Reshaping a minibinder for an S-adenosyl methyltransferase

Let us begin with a tryptophan, the only one in our target sequence. It sits in a loop, at a site built largely of greasy beta-strand residues, on an S-adenosyl methyltransferase from Actinomycetes.

Here is the target: MLDFDRPVAVLAVALLHFLPDTARPIETIARLRNSLASGSYLAISHAGNEGPPDQMAAALELYRRTPTPMVLRSRTEIAAFLAGFELVEPGLVYLSQWRPDPDDIVEVRDFDGYVGIGRVAR

And here is our starting minibinder, 70 residues long: RRIKSYEITFDPKRNILRLIIYLDDGSAVIVLSAYNDLLDPDLTPEELFEILFDFAVKAASKFFGFDFDQ

In silico complex, binder last:
Amino acid sequence: MLDFDRPVAVLAVALLHFLPDTARPIETIARLRNSLASGSYLAISHAGNEGPPDQMAAALELYRRTPTPMVLRSRTEIAAFLAGFELVEPGLVYLSQWRPDPDDIVEVRDFDGYVGIGRVAR
Amino acid sequence: RRIKSYEITFDPKRNILRLIIYLDDGSAVIVLSAYNDLLDPDLTPEELFEILFDFAVKAASKFFGFDFDQ
Repeated sequence: MLDFDRPVAVLAVALLHFLPDTARPIETIARLRNSLASGSYLAISHAGNEGPPDQMAAALELYRRTPTPMVLRSRTEIAAFLAGFELVEPGLVYLSQWRPDPDDIVEVRDFDGYVGIGRVAR
Repeated sequence: RRIKSYEITFDPKRNILRLIIYLDDGSAVIVLSAYNDLLDPDLTPEELFEILFDFAVKAASKFFGFDFDQ
């Protein structure tokens, strides 16, 4: 089915912030990293914990009664998911800062969450 | 690279939606997303599929060097 001897691009978009630390998501990603061929990628997005308090509280409340409540993480905690990968420029940044179109006015919006891409380099 | 096939599955107990796009050279693009982030109550399954498929193709092409001749 999947051939892990060939490059795979894995996009875990708005996923990891629904996995609590008790689910050991960093270990799961490390096992994935070890199985990926050279030239593979992992792209993630994750809610940060640095936004305006009432917007953060509203986001948490939206998912509170779902089977997978939301977990906010710091930039440092989010970066840990990409440990062992080669970070693709511009690294782990807010969504609005990820390679914006040249003609767009870019505002830093700390409530958008972080995005980052790691490459398996060998 | 050309798209050979795809599959979409979801696990409602875990709220994880998985789209796999298989390419003709044996490489693949996998999108994993929480069900709740991509499902507006007003979205149809077809609209959700289109959003995920388009995102996967654009991201793979733009950021990972996978070229899709569509």

Every structure here is computed, and so is every verdict on binding; nothing is measured.

At the start, the binder's third strand pairs with a target strand: Ala28, Ile30 and Leu32 make backbone hydrogen bonds to the target's Pro7, Ala9, Leu11 and Val13. The binder's second helix lays Phe55, Phe63 and Phe64 on the target, with Phe63 reaching our tryptophan, Trp98. Each candidate is made from, and compared with, the best design so far, which I call the working design.

1. We start with V31M+K62R. The binder's Val31, on the third strand, grazes target Leu11, and its Lys62, on the second helix, grazes target Arg99. One would expect this variant to bind about as tightly as the working design, which stays. Met31 now rests on Leu11, and Arg62 hydrogen-bonds to the backbone of Arg99, so added contacts need not add predicted affinity.

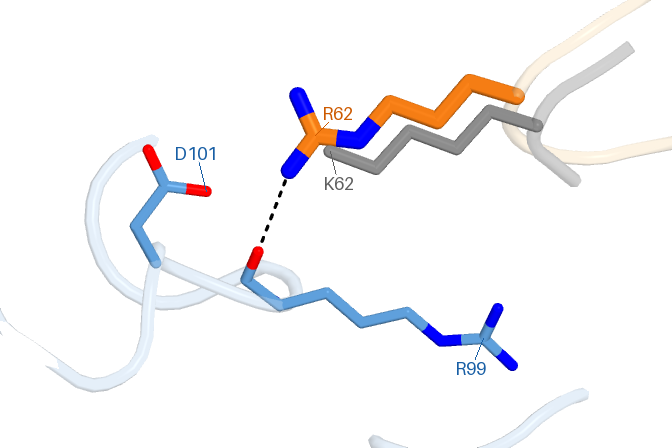
K62R beside target Arg99 and Asp101, with the old side chain gray, the new one orange and the target's residues blue. In every panel, a dashed line is a polar contact in that particular model; the description keeps to bonds found in a majority of the models.

2. Next is F64G+F66Y. The binder's helical Phe64 lies against target Ala9, Leu11, Tyr41 and Ile117, while its loop residue Phe66 just reaches Ala9. After these edits, the binder is predicted to bind more loosely, and we drop them. Tyr66 settles on Ala9, but Gly64 only brushes Tyr41. Stripping the side chain from a hydrophobic patch is the likely cost, and glycine may also weaken the helix.

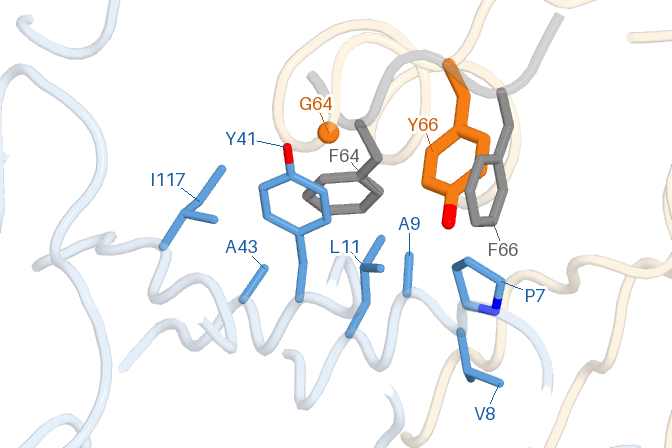
F64G+F66Y among target residues including Ala9, Leu11, Tyr41 and Ile117.

3. V29K+S33I changes two residues of the binder's pairing strand. Val29 lightly touches target Ala9 and Leu11, and Ser33 skims target Val13 and Leu15. The pair is predicted to leave a far poorer binder. No reliable placement emerges, so we have no new contacts to read. A charge beside greasy residues, or crowding at position 33, could be responsible.

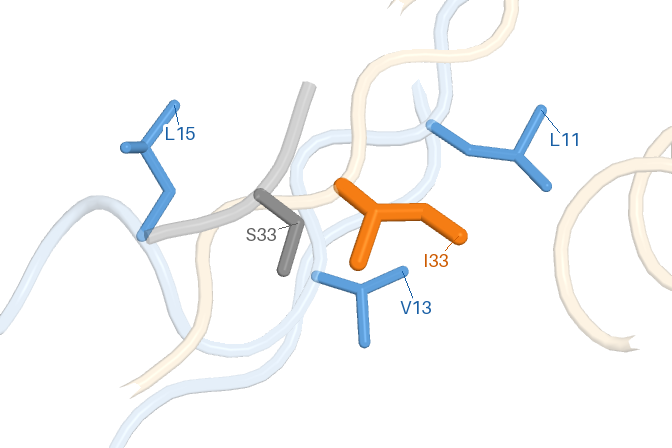
S33I laid onto the earlier design's pose, near target Leu11, Val13 and Leu15.

4. Now take G26N+A28R, where that strand begins. Binder Gly26 hardly meets target Asp3 and Arg6, while binder Ala28 pairs through its backbone with target Pro7 and Ala9. The modelled complex holds far less tightly than the working design's, and its geometry is uncertain. Perhaps larger side chains obstruct the strand pairing, though we cannot separate the two edits.

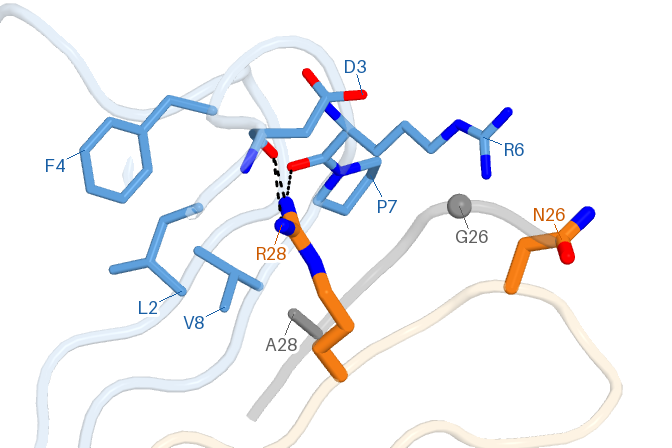
G26N+A28R with target residues including Asp3, Arg6 and Pro7.

5. S27D+N36D introduces two acids. The binder's Ser27, on the third strand, leans on target Pro7, and its Asn36, in the first helix, on target Tyr63. Under these edits, predicted binding is much worse, and the binder finds no convincing position. One possible reason is that a carboxylate pays heavily for giving up water against a proline or an aromatic ring.

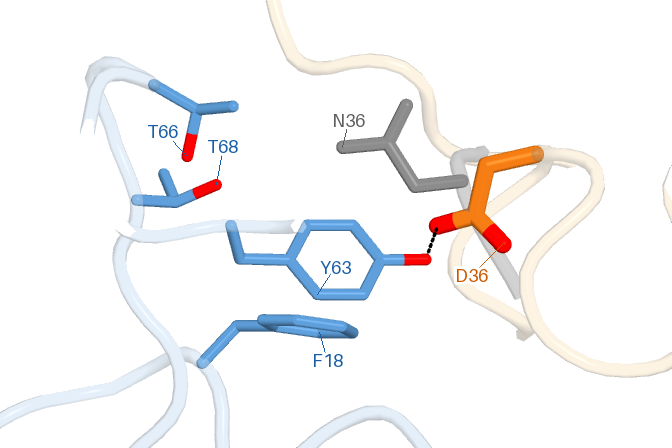
N36D near target Phe18, Tyr63, Thr66 and Thr68.

6. N36H+F55M edits both binder helices. Asn36 touches target Tyr63, and Phe55 covers target Leu11 and Val13. Computed affinity is roughly maintained, and the working design stands. His36 contacts target Phe18 as well as Tyr63, whereas Met55 keeps only Val13. A gain may offset a loss, or both edits may matter little.

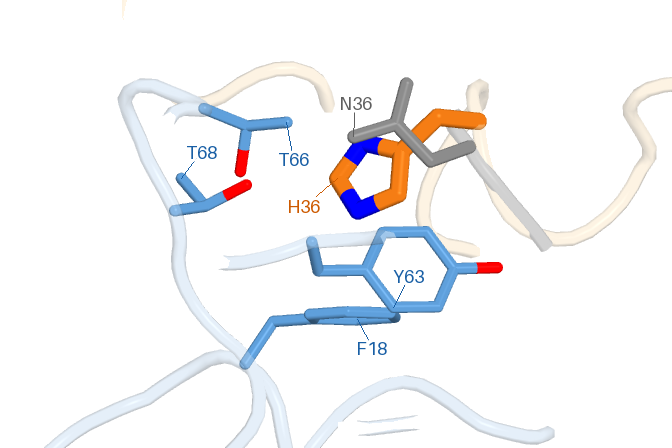
N36H beside target Phe18, Tyr63, Thr66 and Thr68.

7. V31Y+A34F puts two rings on the binder's third strand, where Val31 grazes target Leu11 and Ala34 meets target Phe18. We would expect about the same grip, so neither is kept. Tyr31 lies on Leu11, and Phe34 reaches target Leu15, Phe18 and Leu19. Among other shifts, binder Leu32 loses its backbone bond to target Val13, and binder Asn36 leaves target Tyr63. The bulk seems to trade old contacts for new.

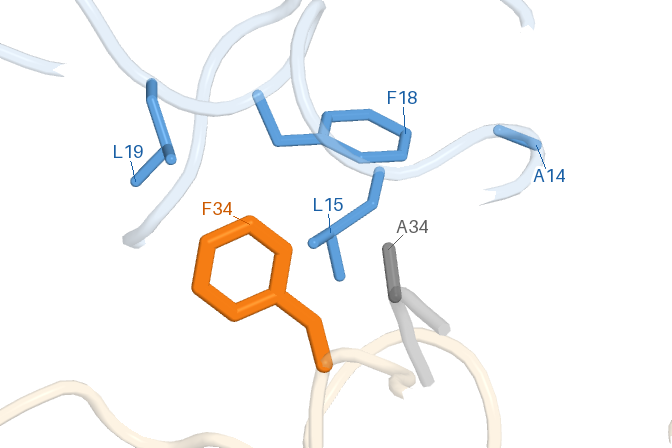
A34F with target Ala14, Leu15, Phe18 and Leu19.

8. Consider I30V+F63D. Besides pairing its backbone, binder Ile30 nestles against target Leu2, Val8 and Val10; binder Phe63 lies on target Trp98, Arg99 and Ile117. After the edits, the binder is predicted to bind much as before, and the working design is unchanged. Val30 gives up only Val8. Asp63 leaves Trp98 but keeps Ile117 and forms a salt bridge with Arg99, which may compensate for the missing ring.

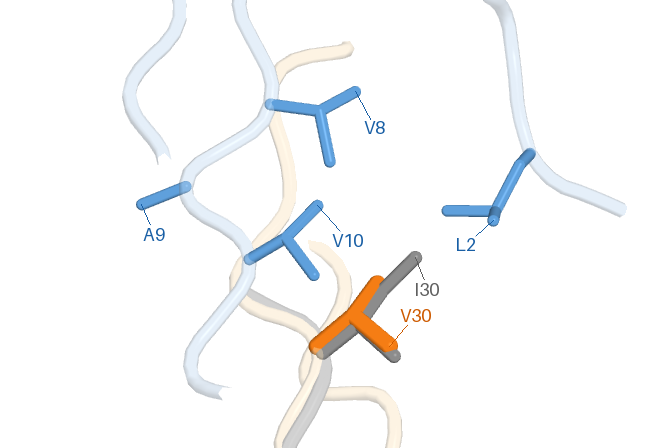
I30V against target Leu2, Val8, Ala9 and Val10.

9. I30T+F63D revisits the same binder residues, Ile30 on its aliphatic patch and Phe63 by the target's tryptophan. This pair is predicted to make a far poorer binder, with no trustworthy pose. Here we can isolate the cause, because the previous candidate differs only by valine in place of threonine. The two have similar shapes, so the likely problem is a hydroxyl where the target offers hydrocarbon.

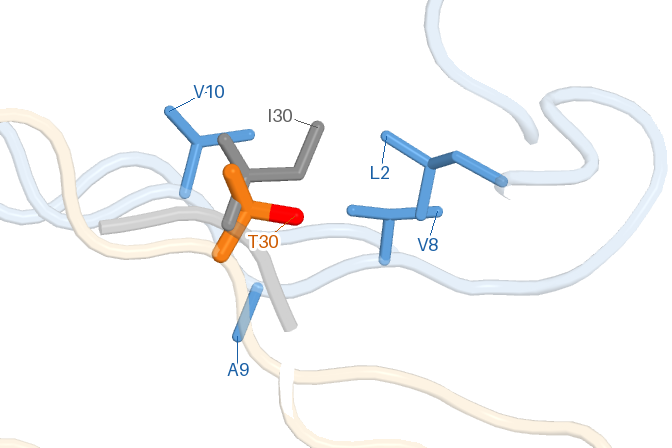
I30T against target Leu2, Val8, Ala9 and Val10.

10. I30V+F64L shortens binder Ile30, by target Leu2, Val8 and Val10, and replaces the binder ring that covers target Ala9, Leu11, Tyr41 and Ile117. The modelled complex binds more tightly, and this becomes the working design. Val30 keeps its backbone bonds, Leu2 and Val10, while Leu64 touches Ala9 and Tyr41. Those reduced contacts do not explain the gain; perhaps the smaller side chains let strand and helix seat more comfortably.

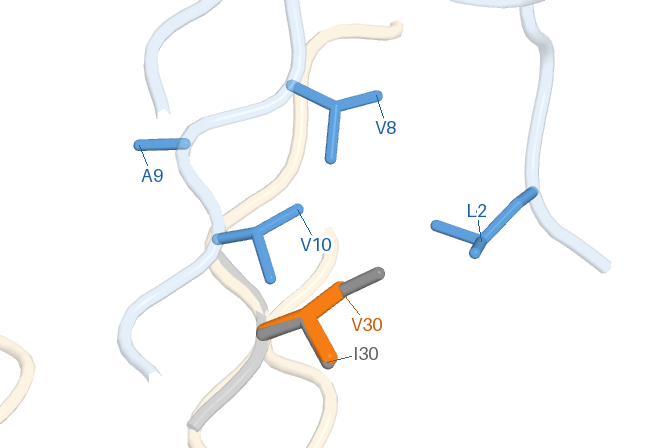
I30V beside target Leu2, Val8, Ala9 and Val10.

11. G26T+A34L edits both ends of the binder's third strand, with Gly26 skirting target Asp3 and Arg6, and Ala34 against target Phe18. Under this pair, computed binding is far worse, and no dependable pose appears. Position 34 accepts phenylalanine in candidate 7, so size there is an incomplete explanation. I suspect the loss of glycine, shared with candidate 4, but nothing isolates it.

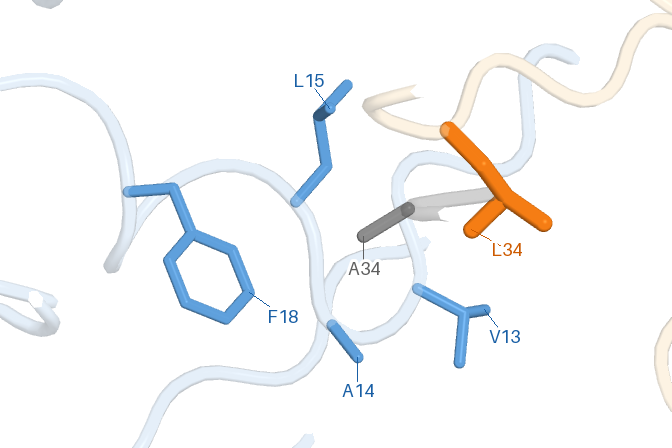
A34L near target Val13, Ala14, Leu15 and Phe18.

12. In A28Q+L32E, both binder residues take part in strand pairing, Ala28 with target Pro7 and Ala9, and Leu32 with target Leu11 while covering target Leu15. Predicted affinity falls sharply. The pairing survives, and Gln28 even adds packing and hydrogen bonds to the backbone of target Asp3 and Pro7. However, Glu32 abandons Leu15, and binder Ser27 and Phe55 each lose a contact. A charge in place of hydrophobic cover plausibly outweighs the additions.

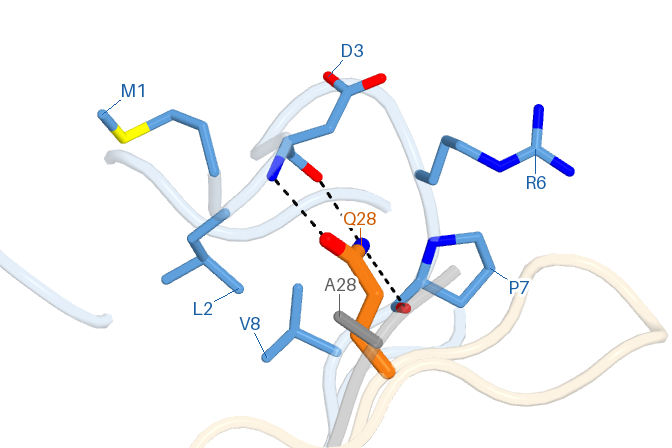
A28Q with target residues including Leu2, Asp3, Pro7 and Val8.

13. Next comes L64I+F66A. Binder Leu64 rests on target Ala9 and Tyr41, while binder Phe66 has no persistent partner on the target. One would expect this variant to bind more weakly. Ile64 only grazes those two residues, and Ala66 stays unengaged. Isoleucine branches closer to the backbone and may fit this helical position less well, although removing Phe66 could also disturb the binder's own fold.

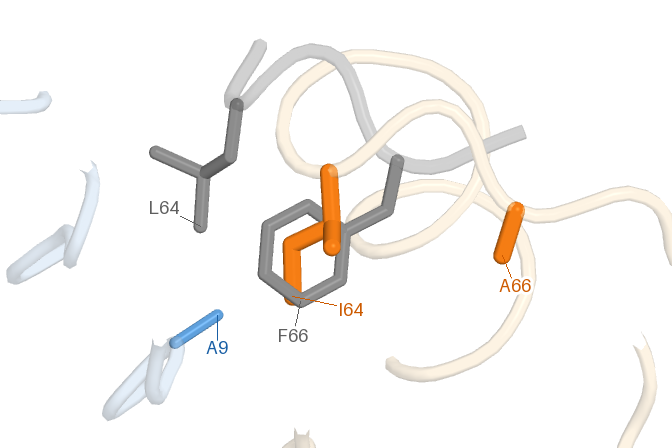
L64I+F66A near target Ala9, with the old binder laid onto the new pose.

14. D25W+N36V replaces two polar binder residues. Asp25, in a loop, makes a salt bridge and a backbone hydrogen bond with target Arg6, and Asn36 leans on target Tyr63. Afterwards the binder is expected to bind far more loosely, and it cannot be placed with confidence. Losing the charge pair could matter, as could putting a beta-branched valine in the first helix.

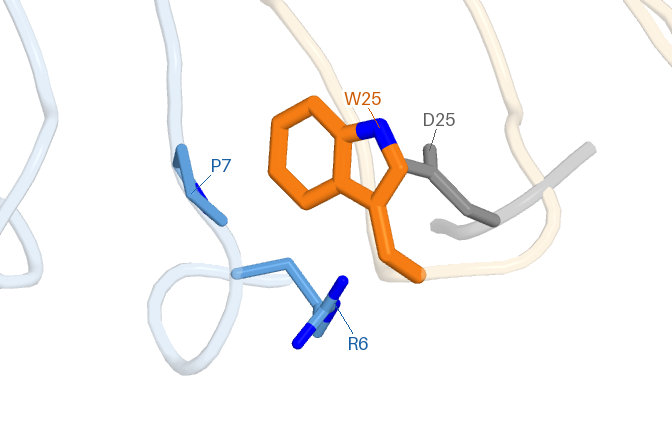
D25W laid onto the earlier design's pose, beside target Arg6 and Pro7.

15. A28I+L64Y enlarges binder Ala28, paired with target Pro7 and Ala9, and binder Leu64, lying on target Ala9 and Tyr41. The result is predicted to be a much poorer binder, without a settled pose. Every replacement of Ala28 so far accompanies a large drop, which suggests limited room, but each has a companion edit. Here tyrosine's hydroxyl may also suit the greasy patch badly.

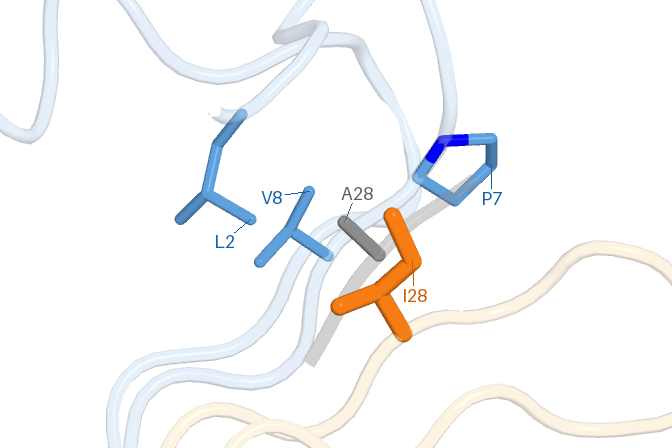
A28I near target Leu2, Pro7 and Val8.

16. Y22L+V30L takes us to the target's amino terminus. Tyr22, on the binder's second strand, covers target Met1 and Leu2 and hydrogen-bonds to the Met1 backbone; binder Val30 touches target Leu2 and Val10. The modelled complex binds less tightly than the working design's. Leu30 preserves valine's contacts, but Leu22 has no lasting hold on the target, making the lost tyrosine the likelier cause.

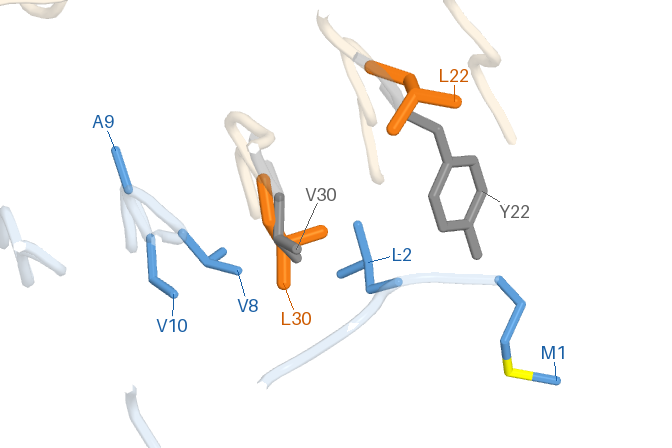
Y22L+V30L with target residues including Met1, Leu2 and Val10.

17. D37N+F66Y changes Asp37, in the binder's first helix, and its loop residue Phe66, neither in steady contact with the target. Under these edits, predicted binding is better, and both enter the working design. Asn37 hydrogen-bonds to the backbone of target Ala14, while Tyr66 remains unengaged. An amide can donate a hydrogen bond where a carboxylate cannot, which may explain the gain. Credit is uncertain, though, since packing shifts elsewhere and binder Asn15 gains a bond to target Thr68.

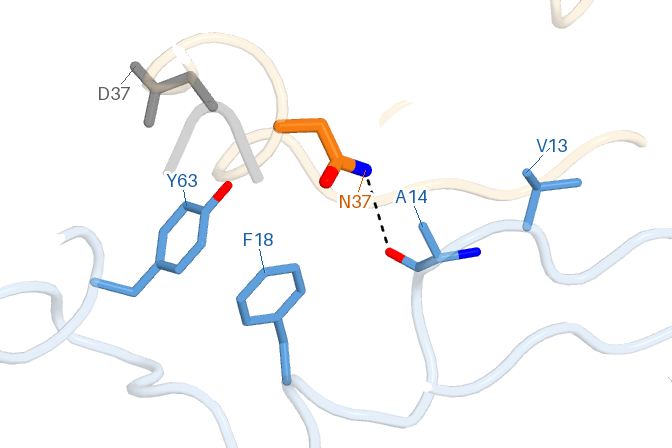
D37N near target Val13, Ala14, Phe18 and Tyr63, with the old binder laid onto the new pose.

18. S5R+N15R puts arginines on the binder's first and second strands. Ser5 has no regular target contact, and Asn15 touches and hydrogen-bonds to target Thr68. Computed affinity increases, and we keep both edits. Arg15 retains the hydrogen bond and lies against target Pro67, while Arg5 merely brushes target Met1. Arginine's long chain may supply packing alongside the polar contact, but neither edit is tested alone.

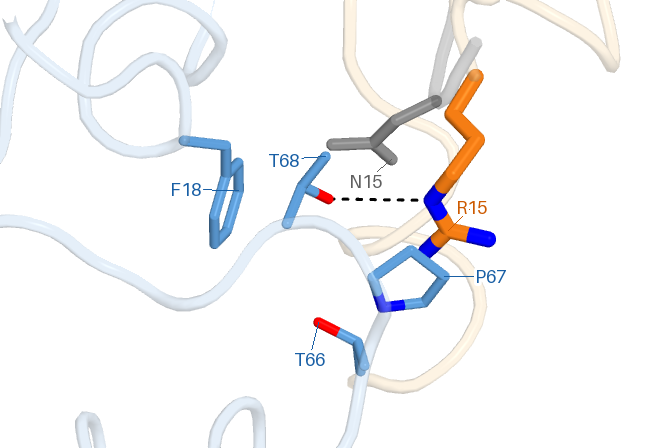
N15R beside target Phe18, Thr66, Pro67 and Thr68.

That last candidate is the best overall. It carries S5R+N15R+I30V+D37N+F64L+F66Y, has a confidently modelled interface, and is predicted to bind far better than the starting design.

Here is its sequence: RRIKRYEITFDPKRRILRLIIYLDDGSAVVVLSAYNNLLDPDLTPEELFEILFDFAVKAASKFLGYDFDQ

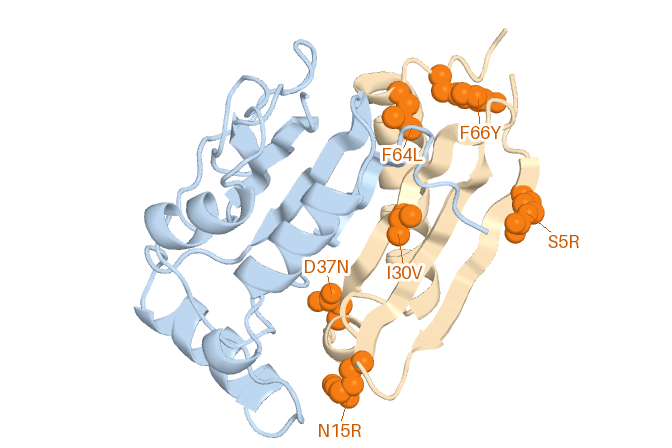
The whole final complex, with the target pale blue, the binder pale orange and the side chains that differ from the start as orange spheres.

So what does this target want? The predictions favor a paired strand, with binder positions 28, 30 and 32 bonding to the target backbone from Pro7 to Val13. They favor keeping Gly26 and Ala28 small, a compact hydrocarbon such as valine at 30, and leucine at 32 over target Leu15. Alongside, binder Tyr22 holds the target's amino terminus, and leucine at binder position 64 sits on target Ala9. Binder Phe63 still meets our tryptophan, although that contact appears negotiable.

At the strand's far end, the predictions favor hydrogen-bond donors: binder Asn37 for the backbone of target Ala14, binder Asn36 for target Thr66 and Thr68, and binder Arg15 for that same Thr68.

The clearest thing to avoid is a polar threonine at binder position 30. More tentatively, because the edits come in pairs, the predictions disfavor new charges along the pairing strand, bulk at its start, removing Tyr22, and glycine, isoleucine or tyrosine at 64.